Q: How can an antibody grip a surface where acidic side chains, which are costly to take out of water, lie among nonpolar patches and exposed backbone? The site belongs to a polymerase beta nucleotidyltransferase domain-containing protein from Actinomycetes.

The target is: MYRPLSELMSVSFGPVPVLTDALAGLEGVERAYIYGSWAARYNGEPGLPPADVDVLVVGAPDADAIFDLAEEASRRLRREVNVHRVSAAAWEARTDDPFLTSVRGRPLVRLNLDLEAQ

The starting Fv is: VH: QVHLVQSGAEVKKPGASVKVSCKASGYTFTKYNIHWVRQAPGQRLEWMGWILMGFDITRYSQKFQDRVTITRDTSASTAYMELSSLRSEDTAVYYCALVLGRKGSPGFDIWGQGTMVTVSS VL: DIVMTQSPDSLAVSLGERATINCKSSQNLYHSDVGKNALAWYQQKPGQPPKLLFYWVSTRASGVPDRFSGSGSGTDFTLTISSLQAEDVAVYYCHQRLEQPYTFGGGTKVEIK

Backbone model:
Amino acid sequence: MYRPLSELMSVSFGPVPVLTDALAGLEGVERAYIYGSWAARYNGEPGLPPADVDVLVVGAPDADAIFDLAEEASRRLRREVNVHRVSAAAWEARTDDPFLTSVRGRPLVRLNLDLEAQ
Amino acid sequence: QVHLVQSGAEVKKPGASVKVSCKASGYTFTKYNIHWVRQAPGQRLEWMGWILMGFDITRYSQKFQDRVTITRDTSASTAYMELSSLRSEDTAVYYCALVLGRKGSPGFDIWGQGTMVTVSS
Amino acid sequence: DIVMTQSPDSLAVSLGERATINCKSSQNLYHSDVGKNALAWYQQKPGQPPKLLFYWVSTRASGVPDRFSGSGSGTDFTLTISSLQAEDVAVYYCHQRLEQPYTFGGGTKVEIK
């Protein structure tokens, strides 16, 4: 028999370690989250396996670096990685931006970018 | 502590290649990207390019794009910069450097000691 | 490419006096997402790699003495040493990190008069 696809994706090979490694050293990234259907599945909402991985990057990283990382992450994860960047000011202000309101109102998976603690 | 240690000085003839190593210690090697910067004697610093450690992606300054190759060996915690078709104007000190800060450190916090490359006939 | 122009090329200052180093960029260095100018300063002594002094114009790097200060905005930036010490003899570089290629100024050599 076989295990549920969502369990295998969460435990064995998942976007969290791949994206954490990619973003951890990138200058200008203050915080990063996975949102959308993948984050919903990760937090226990039932549904179809996510087709895409939606990533929110808070900060001001180099745009070419973000593009390259998203393209390579898509190849490694074998599914589309969509990166949306927002400034730290916009994220902290909690404006009435419909997109940010929607993202904040649903499950998020925060990436732990600060792995070097000594 | 985060440290970058570079290979020793080299003397090369025009047309040759040089490969400079940059060994990292004190952190998980893939956490920080490595930049390469050179400085000809008495001249300003020049950014050459970088390697994004997470996915081994490189970007080069257009000036060096046709001649520079930046690579890494994760098992050795070492980055490399290779410059081909050397000319006398490539005589310089070559540095590796990295940025520690995520939020507020756009400057290069950590530098290797530098590697002098002399190109002469 | 963003061109960074420093002045003067060299500066002779008596111990205890003020040294002022100017840097001008060919484009505005304001980063709208951060709300700050993407300008750093380095000190370089003979035979040594550069040492970071300031980033975001005026944010002090660890271990940089209080006599150093950074200021400016837009295209005009200044590094000031309020009371020159013997150990401050070095070449100083400004550096922009708004867009690649990241470019440096030509340097200002500070000497004791």

A: Each substitution can be read against that chemistry. All structures and outcomes here are predictions, and none rests on a binding measurement. Each trial is compared with the parent, the best design so far. Numbering is sequential along each chain; antibody residues carry VH or VL, and unprefixed residues are the target's.

Q: What does VH K31E do?

A: It is predicted to bind worse. The lysine residue hydrogen-bonds to the backbone of G25 and L113, while the glutamate variant has no reliable placement. Turning a positive charge negative near an acidic surface is a plausible cause.

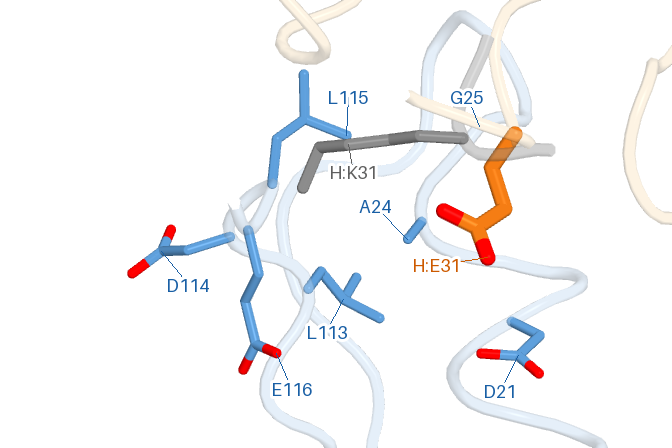
VH K31E is shown with the old side chain gray, the new one orange, and target residues including G25 and L113 blue. Only one of the repeated predictions is pictured each time, with dashes for its possible hydrogen bonds; some don't hold up in repeat predictions, and the text doesn't count them.

Q: And VH F55L?

A: Predicted binding is worse. The phenylalanine lies against V18, A22, L69, E72, A73 and R76, all in helices. Leucine probably covers too little of this broad patch, though its own contacts are uncertain.

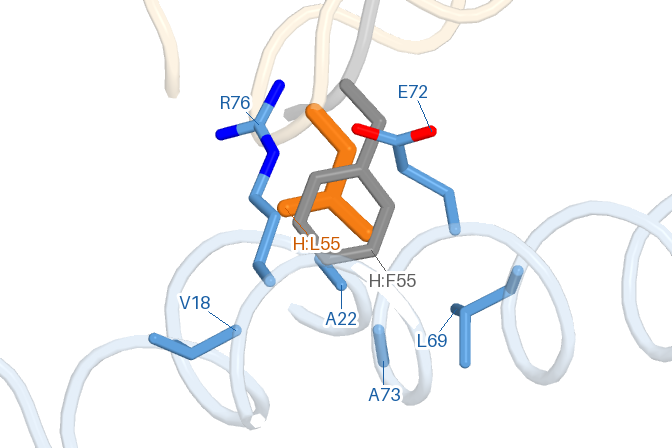
VH F55L appears with V18, A22, L69, E72, A73 and R76.

Q: What about VH G54R with VH R59L?

A: The pair is predicted to bind far worse. VH G54 only grazes D21, A22 and R76, whereas VH R59 rests against D64 and forms a salt bridge with D68. Leucine cannot make that bridge, and the new arginine may be crowded. With no dependable model of the complex, neither can be singled out.

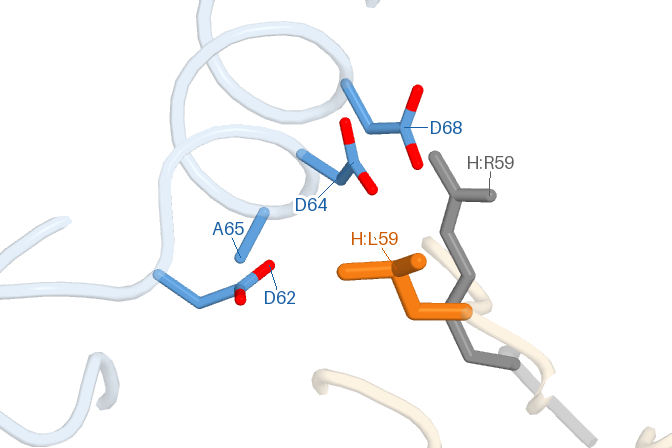
VH R59L is drawn beside D62, D64, A65 and D68.

Q: How does VH G54K fare alone?

A: It is predicted to bind worse, and its position on the target is unsettled. Glycine lies close to the target here, so a long, charged side chain may be hard to fit, particularly near R76.

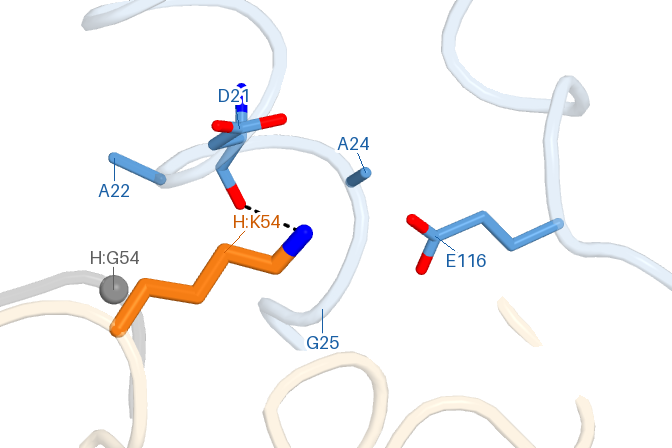
VH G54K is shown near D21, A22, A24 and G25.

Q: And VH R59F?

A: This variant is predicted to bind far worse, with no trustworthy pose to inspect. Phenylalanine has neither a charge nor a side-chain hydrogen-bond donor, which suggests that D68 needs a polar partner here.

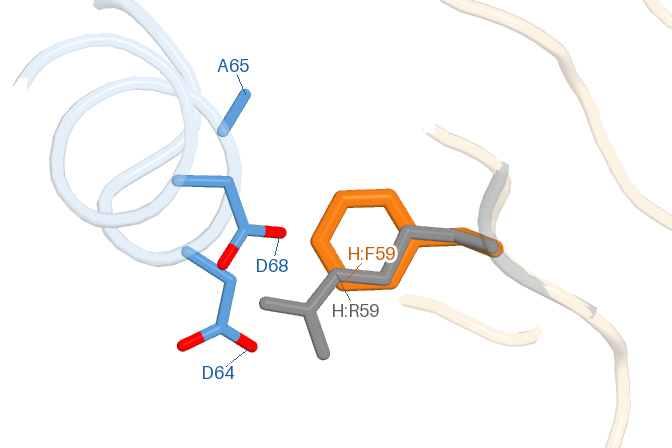
VH R59F is laid onto the earlier design's pose beside D64, A65 and D68.

Q: What happens with VH I57T and VL V34D?

A: Together they are predicted to bind far worse. VH I57 contacts D68, L69 and E72, while VL V34 just brushes A60. The variant cannot be placed with confidence. Lost nonpolar contact, added negative charge or both could be responsible.

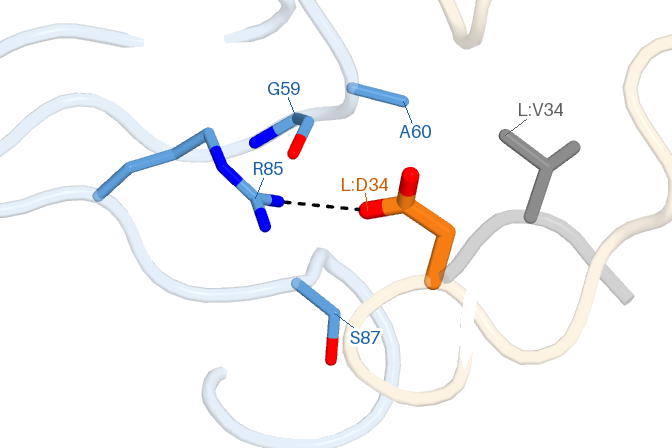
VL V34D appears with G59, A60, R85 and S87.

Q: What does VH K31H do?

A: It is predicted to bind better and becomes the parent. In place of lysine's backbone hydrogen bonds, histidine nestles against A24 and L115, so a compact ring may suit this spot. Elsewhere, VH N33 gains contact with E27 and VH L52 with G25. VL H31 loosens from A60, and VH R72 approaches the like-charged R76.

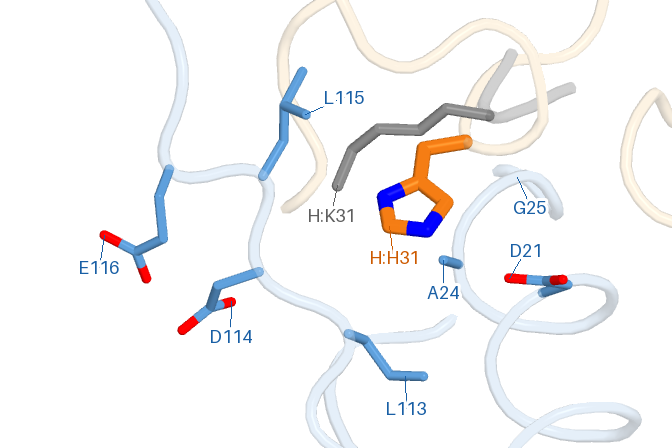
VH K31H is shown among D21, A24, G25, L113 and L115.

Q: How about VH T28V with VH L52Y?

A: That design is predicted to bind far worse. VH position 28 makes no lasting contact with either residue. VH L52 sits against G25 and L26; tyrosine keeps those contacts, adds A22, and hydrogen-bonds to the backbone of D21, A22, G25 and L26. Further hydrogen bonds appear elsewhere, but VH F55 loses V18. The larger ring may disturb that neighbouring patch, although the trial does not separate the substitutions.

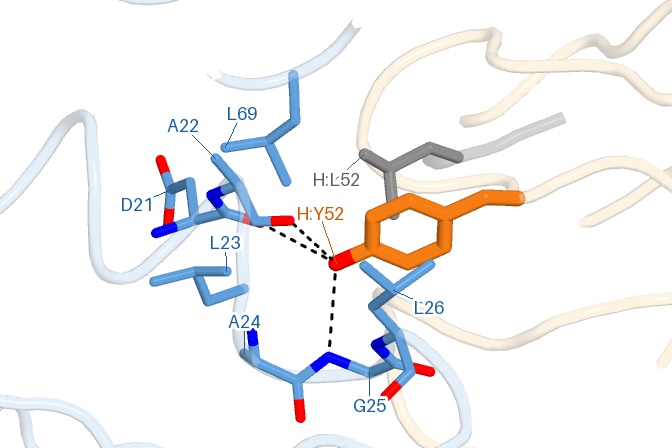
VH L52Y is drawn with D21, A22, G25 and L26.

Q: And VH F55G with VL V34T?

A: Predicted binding is far worse, and no clear pose emerges. Glycine removes the whole ring from the helical patch, whereas VL V34 has only a glancing contact with A60. The ring is the likelier cause, given VH F55L, but it is not isolated here.

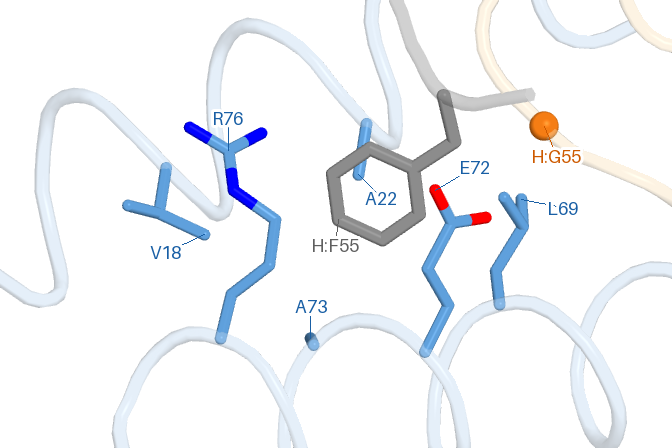
VH F55G appears beside V18, A22, L69, E72, A73 and R76.

Q: What comes of VL H31F?

A: It is predicted to bind far worse. This histidine hardly reaches A60 in the parent, and the variant's placement is uncertain. The contacts do not explain so large a loss.

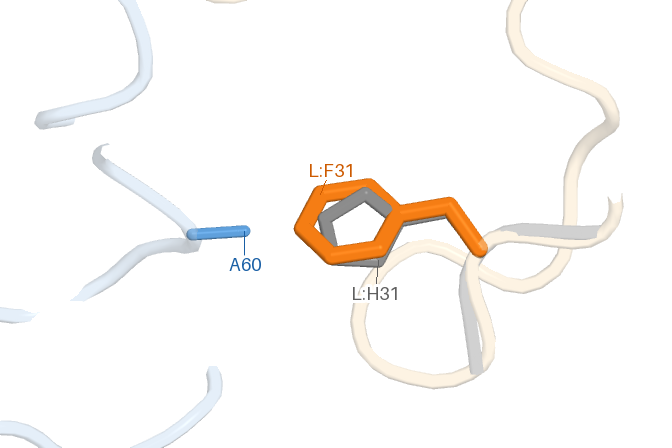
VL H31F is laid onto the earlier design's pose next to A60.

Q: What about VH N33T?

A: The threonine variant is predicted to bind better and is carried forward. Both residues contact E27 and hydrogen-bond to the G25 backbone, asparagine through its own main chain. Threonine's short, hydroxyl-bearing side chain may fit this exposed backbone more neatly, though the contacts differ little.

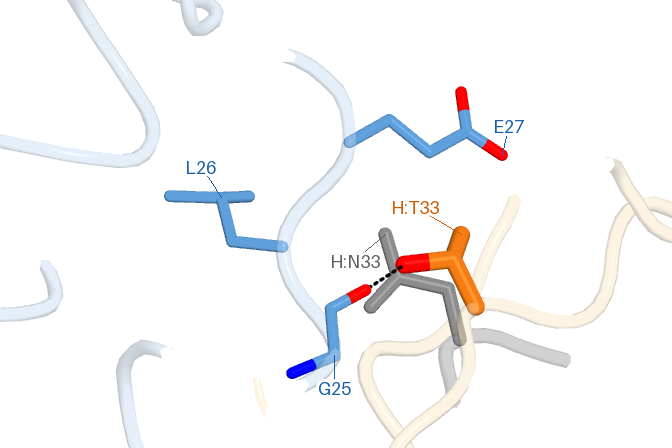
VH N33T is shown with G25, L26 and E27.

Q: How do VH G54A and VH P106F fare together?

A: They are predicted to bind better, and both enter the parent. Where glycine skims D21, alanine settles against D21 and A22, and its backbone hydrogen-bonds to R76. VH H31 also gains contact with D21. VH position 106 has no consistent contact before or after. A methyl group plausibly fits where lysine does not, but alanine cannot take sole credit.

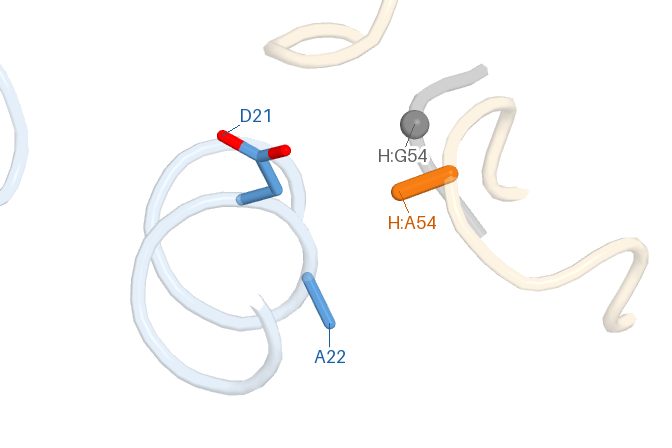
VH G54A is drawn against D21 and A22.

Q: And VH L52V with VH K103L?

A: This pair is predicted to bind worse. Leucine at VH 52 leans on G25 and L26, but the shorter valine scarcely reaches them, and VH A54 loses A22. VH K103 has no stable contact in this parent, and its replacement meets E30. Looser packing around VH 52 may outweigh that gain, or removing a positive charge may itself cost something.

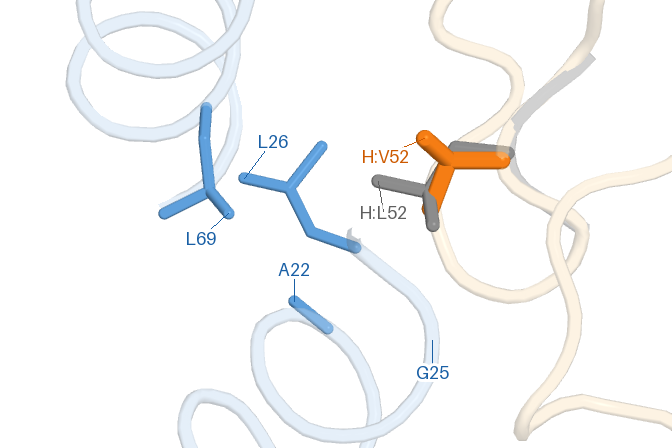
VH L52V appears with A22, G25, L26 and L69.

Q: What do VH L100Y and VH G104I do?

A: The combination is predicted to bind better and becomes the parent. Neither original residue holds a steady contact, nor does the tyrosine, but isoleucine lies across G28, E30 and A60. VH R102 gains a salt bridge with E30, and VH K103 a main-chain hydrogen bond with G28. The loop seems better seated, although either substitution could contribute.

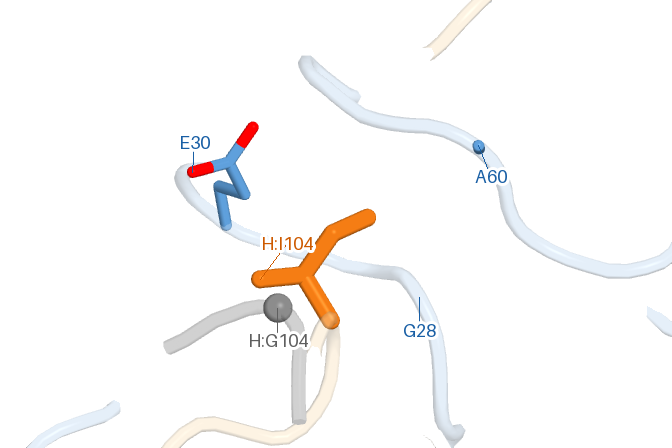
VH G104I is shown beside G28, E30 and A60.

Q: What about VH R59Y?

A: It is predicted to bind about the same, so the parent keeps arginine. Tyrosine preserves the contact and backbone hydrogen bond with D64, adds both with A65, and replaces the D68 salt bridge with a hydrogen bond. VH W50 gains L26, while VH R102 loses its bridge to E30. Set beside phenylalanine, this suggests that hydrogen bonding matters more here than charge itself.

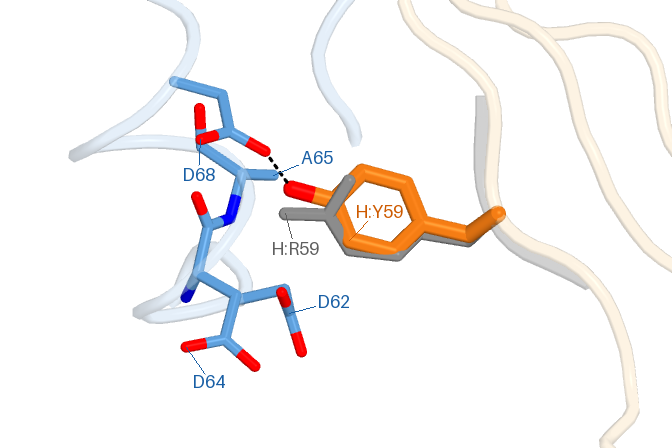
VH R59Y is drawn with D62, D64, A65 and D68.

Q: Which design comes out best overall?

A: The one carrying VH K31H, N33T, G54A, L100Y, G104I and P106F, with VL unchanged. It is predicted to bind far better than the start, with a confidently modelled interface in which VH F106 now touches E27 and G28.

Its sequence is: VH: QVHLVQSGAEVKKPGASVKVSCKASGYTFTHYTIHWVRQAPGQRLEWMGWILMAFDITRYSQKFQDRVTITRDTSASTAYMELSSLRSEDTAVYYCALVYGRKISFGFDIWGQGTMVTVSS VL: DIVMTQSPDSLAVSLGERATINCKSSQNLYHSDVGKNALAWYQQKPGQPPKLLFYWVSTRASGVPDRFSGSGSGTDFTLTISSLQAEDVAVYYCHQRLEQPYTFGGGTKVEIK

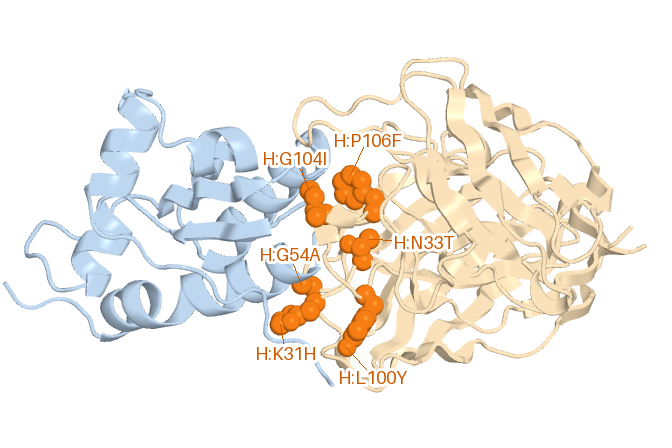
The final complex shows the target in pale blue, the binder in pale orange, and side chains that differ from the start as orange spheres.

Q: What does this target want from a binder?

A: The predictions favor closely sized nonpolar side chains on and beside the helices: phenylalanine at VH 55, flanked by leucine at VH 52, alanine at VH 54 and isoleucine at VH 57. They favor histidine at VH 31 against A24 and L115, and threonine at VH 33 beside the G25 backbone. Isoleucine at VH 104 and phenylalanine at VH 106 cover the loop around G28. Support for these, and for the residues flanking VH 55, comes from paired substitutions.

The acidic residues take polar partners in the model: arginine or tyrosine at VH 59 for D68, VH H35 and VL R97 for E27, and VH R102 for E30.

The predictions disfavor shrinking VH F55, a purely nonpolar residue at VH 59, glutamate at VH 31, long basic side chains at VH 54, and phenylalanine at VL 31. Overall fit appears to matter most, since extra hydrogen bonds alone do not ensure better predicted binding.